The target is a histidine-containing phosphotransfer (HPt) domain protein from Rhodobacterales; such domains relay phosphoryl groups through a histidine in bacterial signalling. The target chain reads: MEDDQIDRGALRKLLALLGNDPAELEDLLSDYYQDAPDLAQRIVDSAARGDVEALRIASHSLKSNARDFGALRLSDLCADLEKECRAGSPRDPQQAAQAIRLAEETARQALSEIEISGLSAESGD

The binder is a nanobody of 120 residues, numbered straight along the chain rather than by an antibody scheme. The starting sequence reads: QVKLQQSGGGLVQPGGSLRLSCAASESDIRILFGGWYRQAPGNQRELVATISGSERTNYADSVKGRFTISRDNAKNTVYLQMNNLEPGDTAVYYCNLLIKSELYYIEEYWGQGTQVTVSS

The two are predicted to dock like this:
Amino acid sequence: MEDDQIDRGALRKLLALLGNDPAELEDLLSDYYQDAPDLAQRIVDSAARGDVEALRIASHSLKSNARDFGALRLSDLCADLEKECRAGSPRDPQQAAQAIRLAEETARQALSEIEISGLSAESGD
Amino acid sequence: QVKLQQSGGGLVQPGGSLRLSCAASESDIRILFGGWYRQAPGNQRELVATISGSERTNYADSVKGRFTISRDNAKNTVYLQMNNLEPGDTAVYYCNLLIKSELYYIEEYWGQGTQVTVSS
Repeated sequence: MEDDQIDRGALRKLLALLGNDPAELEDLLSDYYQDAPDLAQRIVDSAARGDVEALRIASHSLKSNARDFGALRLSDLCADLEKECRAGSPRDPQQAAQAIRLAEETARQALSEIEISGLSAESGD
Repeated sequence: QVKLQQSGGGLVQPGGSLRLSCAASESDIRILFGGWYRQAPGNQRELVATISGSERTNYADSVKGRFTISRDNAKNTVYLQMNNLEPGDTAVYYCNLLIKSELYYIEEYWGQGTQVTVSS
């Protein structure tokens, strides 16, 4: 499905906001590669122990991080789980957490395959 | 909601110094990129200096050697030290910060502006 692809527009926007310096975007991606698997694991662990508030917080954090880097499917999955947690009763949190874990791996792989130097710069600096 | 508060402008004689500050209002944020811009009356806003999250800096040619951009991550503040000021430095100075927080997407914020006047 094409909906697993990275939104390159999000990455081009970040690059422009970072002064068109690919090294700065690569540093942010390096942080994401460390943080996103940990957030996905917190979602899995919170779901397994039934901790709805911890699940909500971790889902919110991964949703935001994934969206910043254009991982829109992962972000949408996290947003759905967060919404159910806010309602107080996620329907199948362990199944949702496993879907999120897989989507995080897929997004991380897709991000790692993007050549940052090949993104279009918006300015000459 | 993050707000930027600028301080430190004013009137100074040529050859003098000023230090501008730009502080973010929230404590649980990361400044990913910061910049100072300036705008004289009738002109477009122009870049003065930038500082990255890794503290790499860039300067406009007109201010190199005279201005220093820096940051204090504990205070969520970006500074512009302005030395050996010239009348051509007279402008309203604006800070621009790219900020990430766990509660918000990555967003760009602008300070309110501060007047710097270098009188001959």

The site is mostly helical. Target leucines L14, L17, L18 and L28 give it a greasy strip, acidic residues E24, D31 and D68 sit around that strip, and H60, S64, N65 and R67 form a more polar side. D21 and G19 lie in a loop. In the starting model, binder CDR1 places R30 against D31, L32 on L28, and F33 on L18 and G19. CDR2 brings S52 and S54 to E24, and R56 to D21 and E24. CDR3 covers the rest: L98 on L17 and L18, K100 with N65 and D68, L103 on H60, Y105 on S64 and R67, I106 on L14 and D68, and E108 on L17.

Nothing here is measured: the structures are modelled, and the effect of each sequence change is inferred from how a structure prediction model rates the interface.

The first variant carries three swaps: S to T at position 52, Y to F at position 105 and I to P at position 106. In the starting binder, S52 hydrogen-bonds to target E24, Y105 lies on S64 and R67, and I106 packs on L14 and D68 while its backbone hydrogen-bonds to D68. The sequence containing all three is predicted to bind the target more loosely, so the start remains the running best. The pose shifts. T52 leaves E24 and only grazes D27, F105 moves onto A10, K13, L14, L17 and D68, and P106 keeps its packing but not its backbone bond. Proline has no backbone NH to offer, which may contribute, though the three swaps can't be separated.

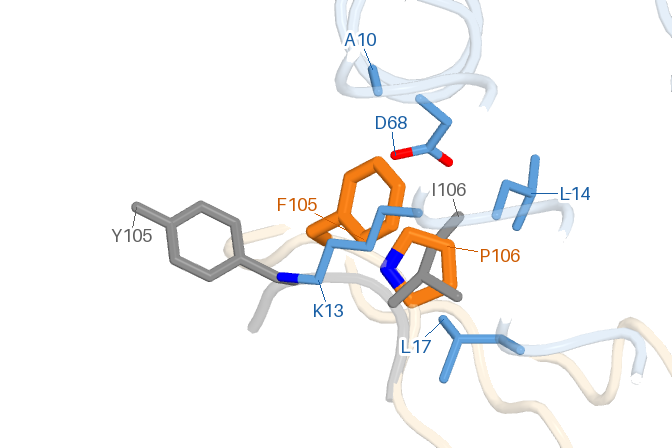
Y105F and I106P near target residues A10, K13, L14, L17 and D68, with the old side chains in gray, the new ones in orange, the target's residues in blue, and the old binder laid onto the new pose. In every panel, a dashed line is a polar contact in that particular model; the text goes by what most predictions agree on, which may be fewer bonds.

The next variant pairs L to W at position 32 with G to D at position 53. L32 sits on target L28; G53, in CDR2, just brushes E24. When you put both swaps into the binder, predicted affinity for the target falls sharply, and the running best is unchanged. W32 still covers L28 and adds D31, while D53 finds no steady partner. The pose shifts again, and I106 gives up L14 and its backbone bond to D68. A likely contributor is the new negative charge at 53, close to the target's own E24, but W32 came along with it and may share the blame.

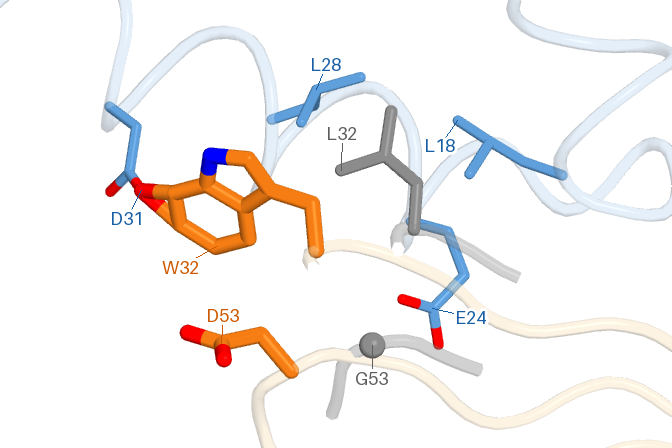
L32W and G53D, drawn with target residues L18, E24, L28 and D31.

Now a single swap, S to W at position 54. S54 is a small CDR2 residue whose hydrogen bond goes to target E24. Upon this swap, the complex with the target is predicted to form much less readily; S54 stays. The model can't place W54 reliably, so there are no new contacts to interpret. Probably a large, mostly apolar ring is a poor replacement for a small polar side chain beside an acid.

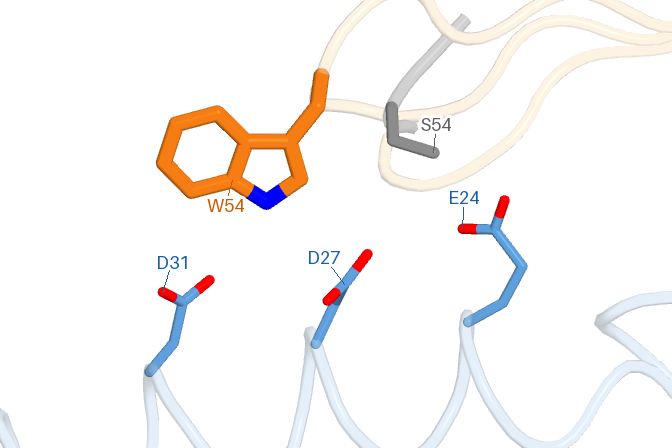
S54W, drawn with target residues E24, D27 and D31.

The following variant has L to F at position 98 and Y to H at position 105, both in CDR3. L98 packs on target L17 and L18, and Y105 on S64 and R67. Computed L98F plus Y105H vs. the running best; outcome strongly negative for binding, as predicted, and neither swap is kept. F98 holds L17 but loses L18, H105 holds S64 but loses R67, and I106 comes off L14. The smaller ring at 105 and the stiffer one at 98 both seem to cover less of the target, and the pair doesn't show which matters more.

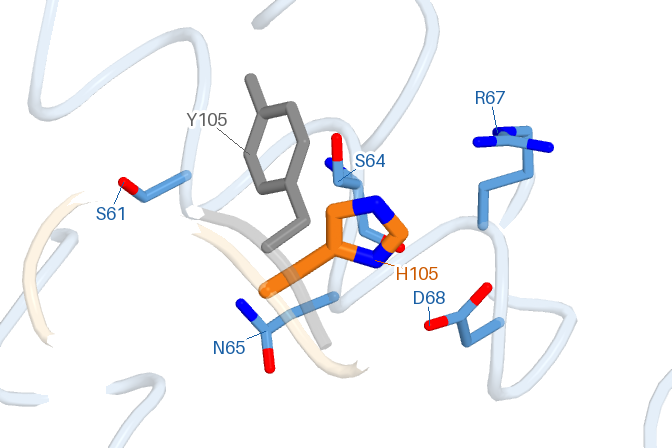
Y105H near target residues S61, S64, N65, R67 and D68, with the old binder laid onto the new pose.

Next, F to W at position 33, alone. F33 in CDR1 lies on target L18 and G19. The sequence containing this swap is predicted to bind the target more loosely, and F33 remains in the running best. W33 keeps L18 but loses G19, while Y105 picks up D68. The likely reason is size: the larger indole seems to fit less neatly beside the glycine.

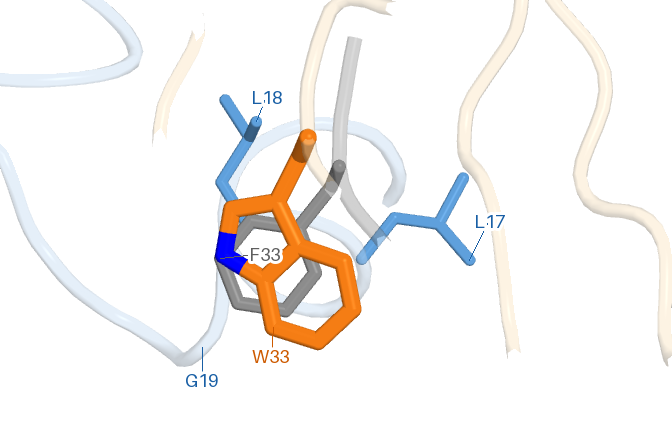
F33W, drawn with target residues L17, L18 and G19.

Another triple follows: G to Y at position 53, L to F at position 98 and I to L at position 106. The old residues are the glycine that brushes target E24, the leucine on L17 and L18, and the isoleucine on L14 and D68. When you put these three into the binder, predicted affinity for the target falls steeply, and the running best stands. None of the new side chains is placed with confidence, so the contacts can't explain the loss. Added bulk at 53 and 98 is a reasonable suspect, no more than that.

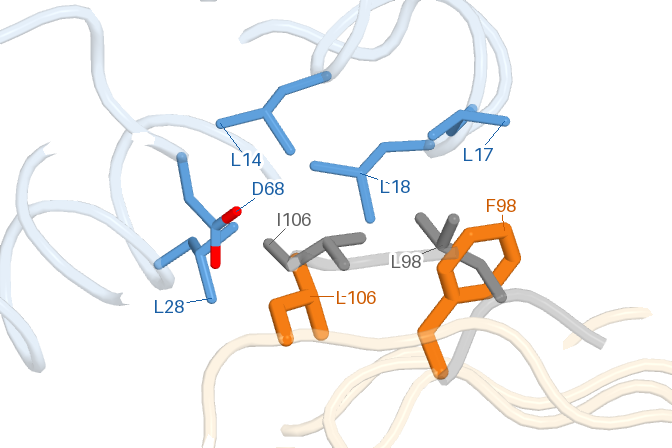
L98F and I106L, drawn with target residues L14, L17, L18, L28 and D68.

Then R to K at position 56, on its own. R56 in CDR2 makes salt bridges with target D21 and E24. Upon this swap, the complex with the target is predicted to form more readily, and K56 is carried forward. The lysine keeps the bridge to D21 and drops the one to E24. The positive charge still suits this acidic corner, but the contacts don't say why one bridge should serve better than two.

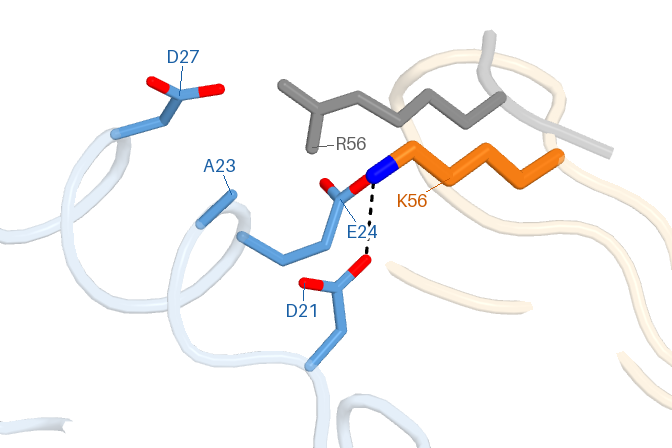
R56K, drawn with target residues D21, A23, E24 and D27.

On that background comes E to L at position 55. E55 has no steady contact with the target. Computed E55L vs. the running best; outcome predicted flat for binding, so E55 is retained. L55 doesn't reach the target either, and a side chain that touches nothing would be expected to matter little.

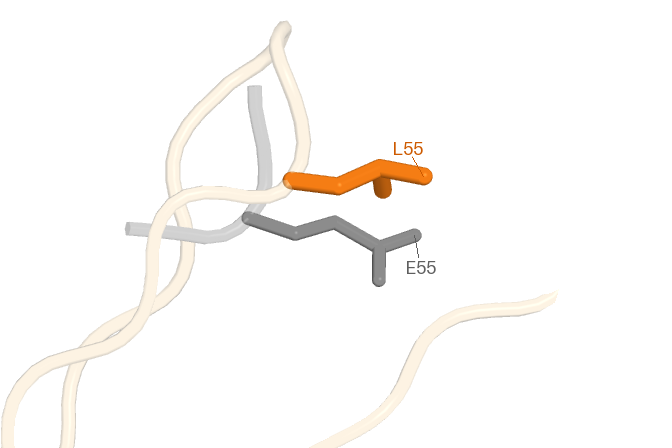
E55L, with no target residue close enough to be drawn.

Next is Y to R at position 105. Y105 packs on target S64 and R67. The sequence containing this swap is predicted to bind the target with about unchanged tightness, and the tyrosine is kept. R105 only skims S64 and D68. Elsewhere K100 gains a salt bridge with D35, Y104 reaches S61 and I106 reaches L28. These gains may offset the lost packing.

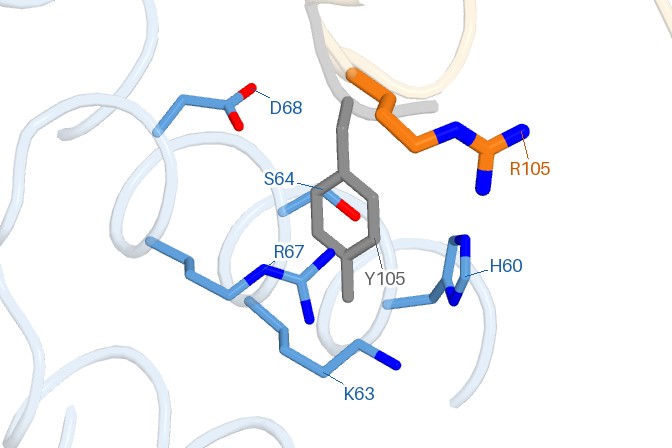
Y105R, drawn with target residues H60, K63, S64, R67 and D68.

The next variant has S to T at position 52, E to R at position 102 and Y to M at position 104. S52 bonds to target E24, E102 lightly touches S61 and N65, and Y104 lightly touches S64 and D68. When you put these into the binder, predicted affinity for the target falls by a wide margin, and all three are dropped. Yet the contacts look healthy: T52 keeps its bond to E24, M104 packs on D35 with a backbone hydrogen bond to N65, and K100 bridges D31 and D35. Only R102 lets go. The contacts don't account for so large a drop.

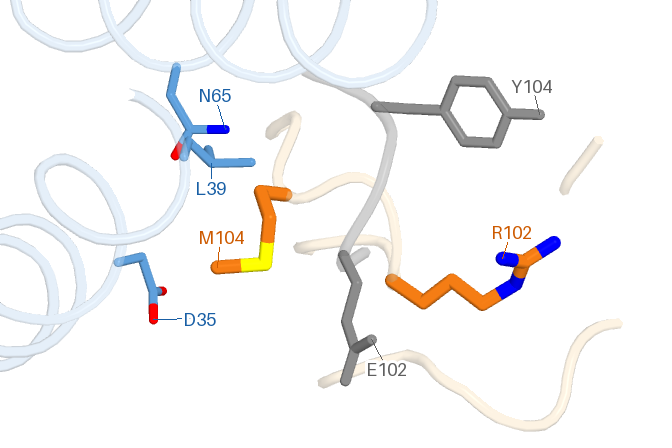
E102R and Y104M near target residues D35, L39 and N65, with the old binder laid onto the new pose.

Now R to K at position 30 together with L to V at position 98. R30 makes a salt bridge with target D31, and L98 packs on L17 and L18. Upon these swaps, the complex with the target is predicted to form more readily, and both are carried forward. K30 keeps the bridge to D31. V98 keeps L17 and gives up L18, which binder L32 now covers. The smaller valine may let neighbouring residues settle better, but the gain belongs to the pair.

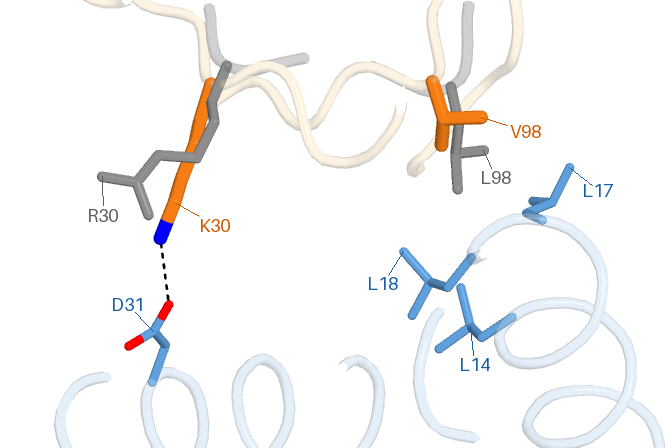
R30K and L98V, drawn with target residues L14, L17, L18 and D31.

The next variant joins Y to W at position 104 with I to L at position 106. Y104 still only grazes target S64 and D68; I106 packs on L14 and D68 and holds D68 through its backbone. Computed Y104W plus I106L vs. the running best; outcome strongly negative for binding, by prediction, and neither is kept. W104 spreads over L28, D31, Y32, D35, N65 and F69 and hydrogen-bonds to D35. Meanwhile L106 keeps only L14, K100 loses N65, L103 loses its backbone bond to H60, and Y105 leaves S64. The bulky tryptophan probably gains its contacts at its neighbours' expense.

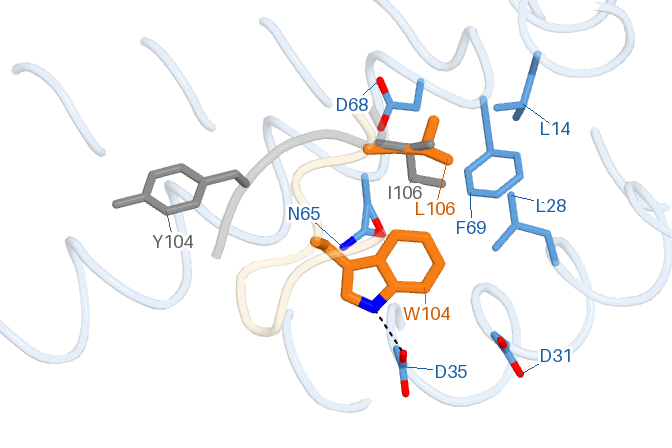
Y104W and I106L near target residues L14, L28, D31, D35, N65, D68 and F69, with the old binder laid onto the new pose.

Three swaps come next: F to K at position 33, S to Y at position 52 and K to R at position 56. F33 lies on target L18 and G19, S52 bonds to and packs on E24, and K56 bridges D21. The sequence containing them is predicted to bind the target more loosely, so the running best keeps F33, S52 and K56. K33 hydrogen-bonds to the backbone of L17 and still touches L18, but leaves G19. Y52 packs on E24 without the hydrogen bond, and R56 regains its second bridge, to E24. Replacing an aromatic ring with a charged chain over a leucine is one plausible cost, though the three can't be told apart.

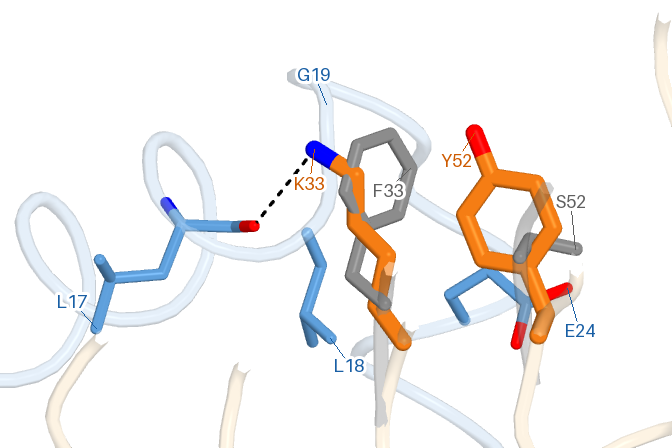
F33K and S52Y, drawn with target residues L17, L18, G19 and E24.

The next variant takes F to Y at position 33, L to D at position 103 and Y to S at position 105. F33 covers target L18 and G19, L103 packs on H60 with backbone hydrogen bonds to H60 and S64, and Y105 packs on S64, R67 and D68. When you put these into the binder, predicted affinity for the target rises, and all three are carried forward. Y33 keeps both of its contacts, D103 packs on and hydrogen-bonds to H60, and S105 merely skims its old partners. Y104 now packs on D35, L39 and S61. Trimming 105 may leave Y104 freer to settle there, but the gain can't be assigned to one swap.

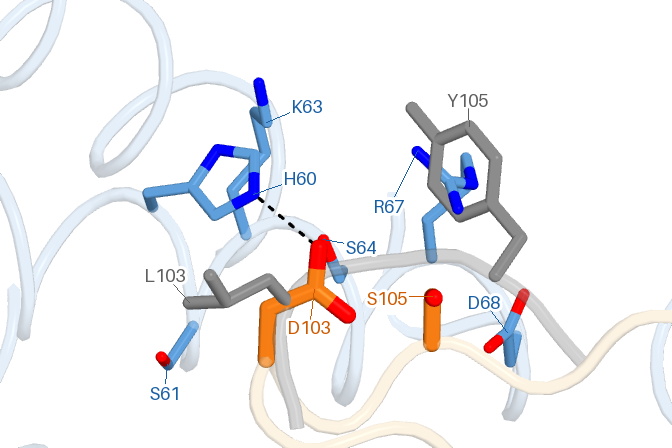
L103D and Y105S, drawn with target residues H60, S61, K63, S64, R67 and D68.

The last variant has D to S at position 103 and Y to Q at position 104. D103 hydrogen-bonds to target H60, and Y104 packs on D35, L39, S61 and N65. Upon these swaps, the complex with the target is predicted to form less readily, and neither is adopted. S103 and Q104 both make only glancing contact, though I106 packs on D68 again. Losing the aromatic ring at 104 and the acid at 103 together probably strips away much of this patch.

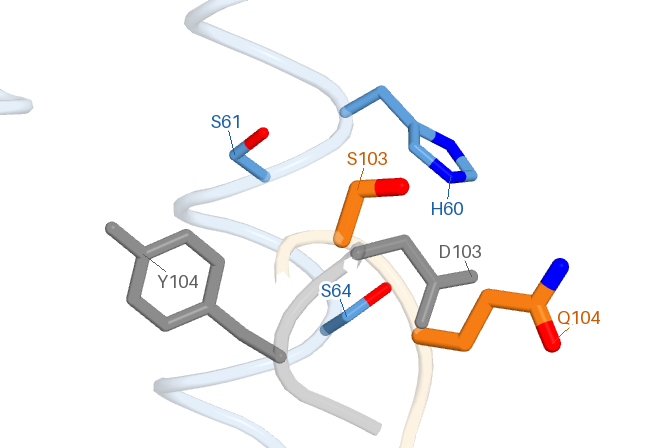
D103S and Y104Q near target residues H60, S61 and S64, with the old binder laid onto the new pose.

The best design overall is therefore the one with R30K, F33Y, R56K, L98V, L103D and Y105S. It is predicted to bind far better than the start, with a confidently modelled interface, though whether it truly binds is unknown. Its sequence reads: QVKLQQSGGGLVQPGGSLRLSCAASESDIKILYGGWYRQAPGNQRELVATISGSEKTNYADSVKGRFTISRDNAKNTVYLQMNNLEPGDTAVYYCNLVIKSEDYSIEEYWGQGTQVTVSS

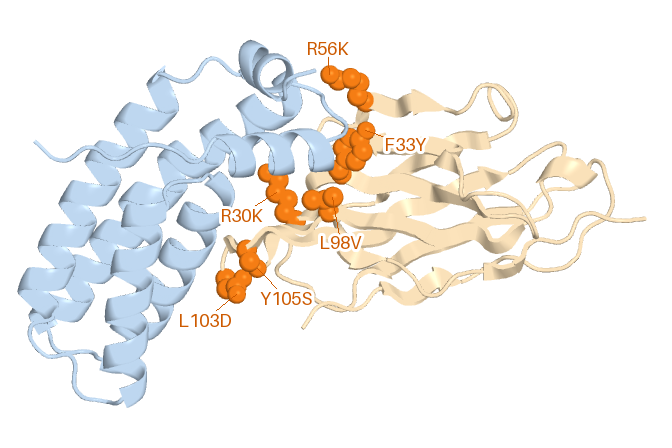
The whole final complex, target in pale blue and binder in pale orange, with the side chains that differ from the start shown as orange spheres.

What the predictions favor is a binder that answers this target's acids with lysines and its leucines with modest, well-fitted apolar groups. Lysine at 56, facing D21, has the clearest support, since it was tried alone; lysine at 30, facing D31, arrived with V98. K100, never swapped, ends up paired with D35. Position 33 wants a phenylalanine or tyrosine over L18 and G19: tryptophan alone does worse, and lysine does worse in company. At 98 a small aliphatic such as valine looks best on L17, while phenylalanine appears only in losing combinations.

Beside E24, position 54 should stay small and polar, as tryptophan there is costly by itself. Serine at 52 is the safe choice, since threonine and tyrosine appear only in losing sets, and the same caution covers anything larger than glycine at 53. In CDR3, the predictions favor an aspartate at 103 for H60, a tyrosine at 104 across D35, L39, S61 and N65, and an isoleucine at 106 on L14 and L28, with its backbone bonded to D68. Position 105 is more tolerant: arginine is neutral there, and serine sits in the best design. Above all, avoid counting contacts as if they were affinity; the tryptophan at 104 touches a great deal, and its variant is still predicted to bind far worse.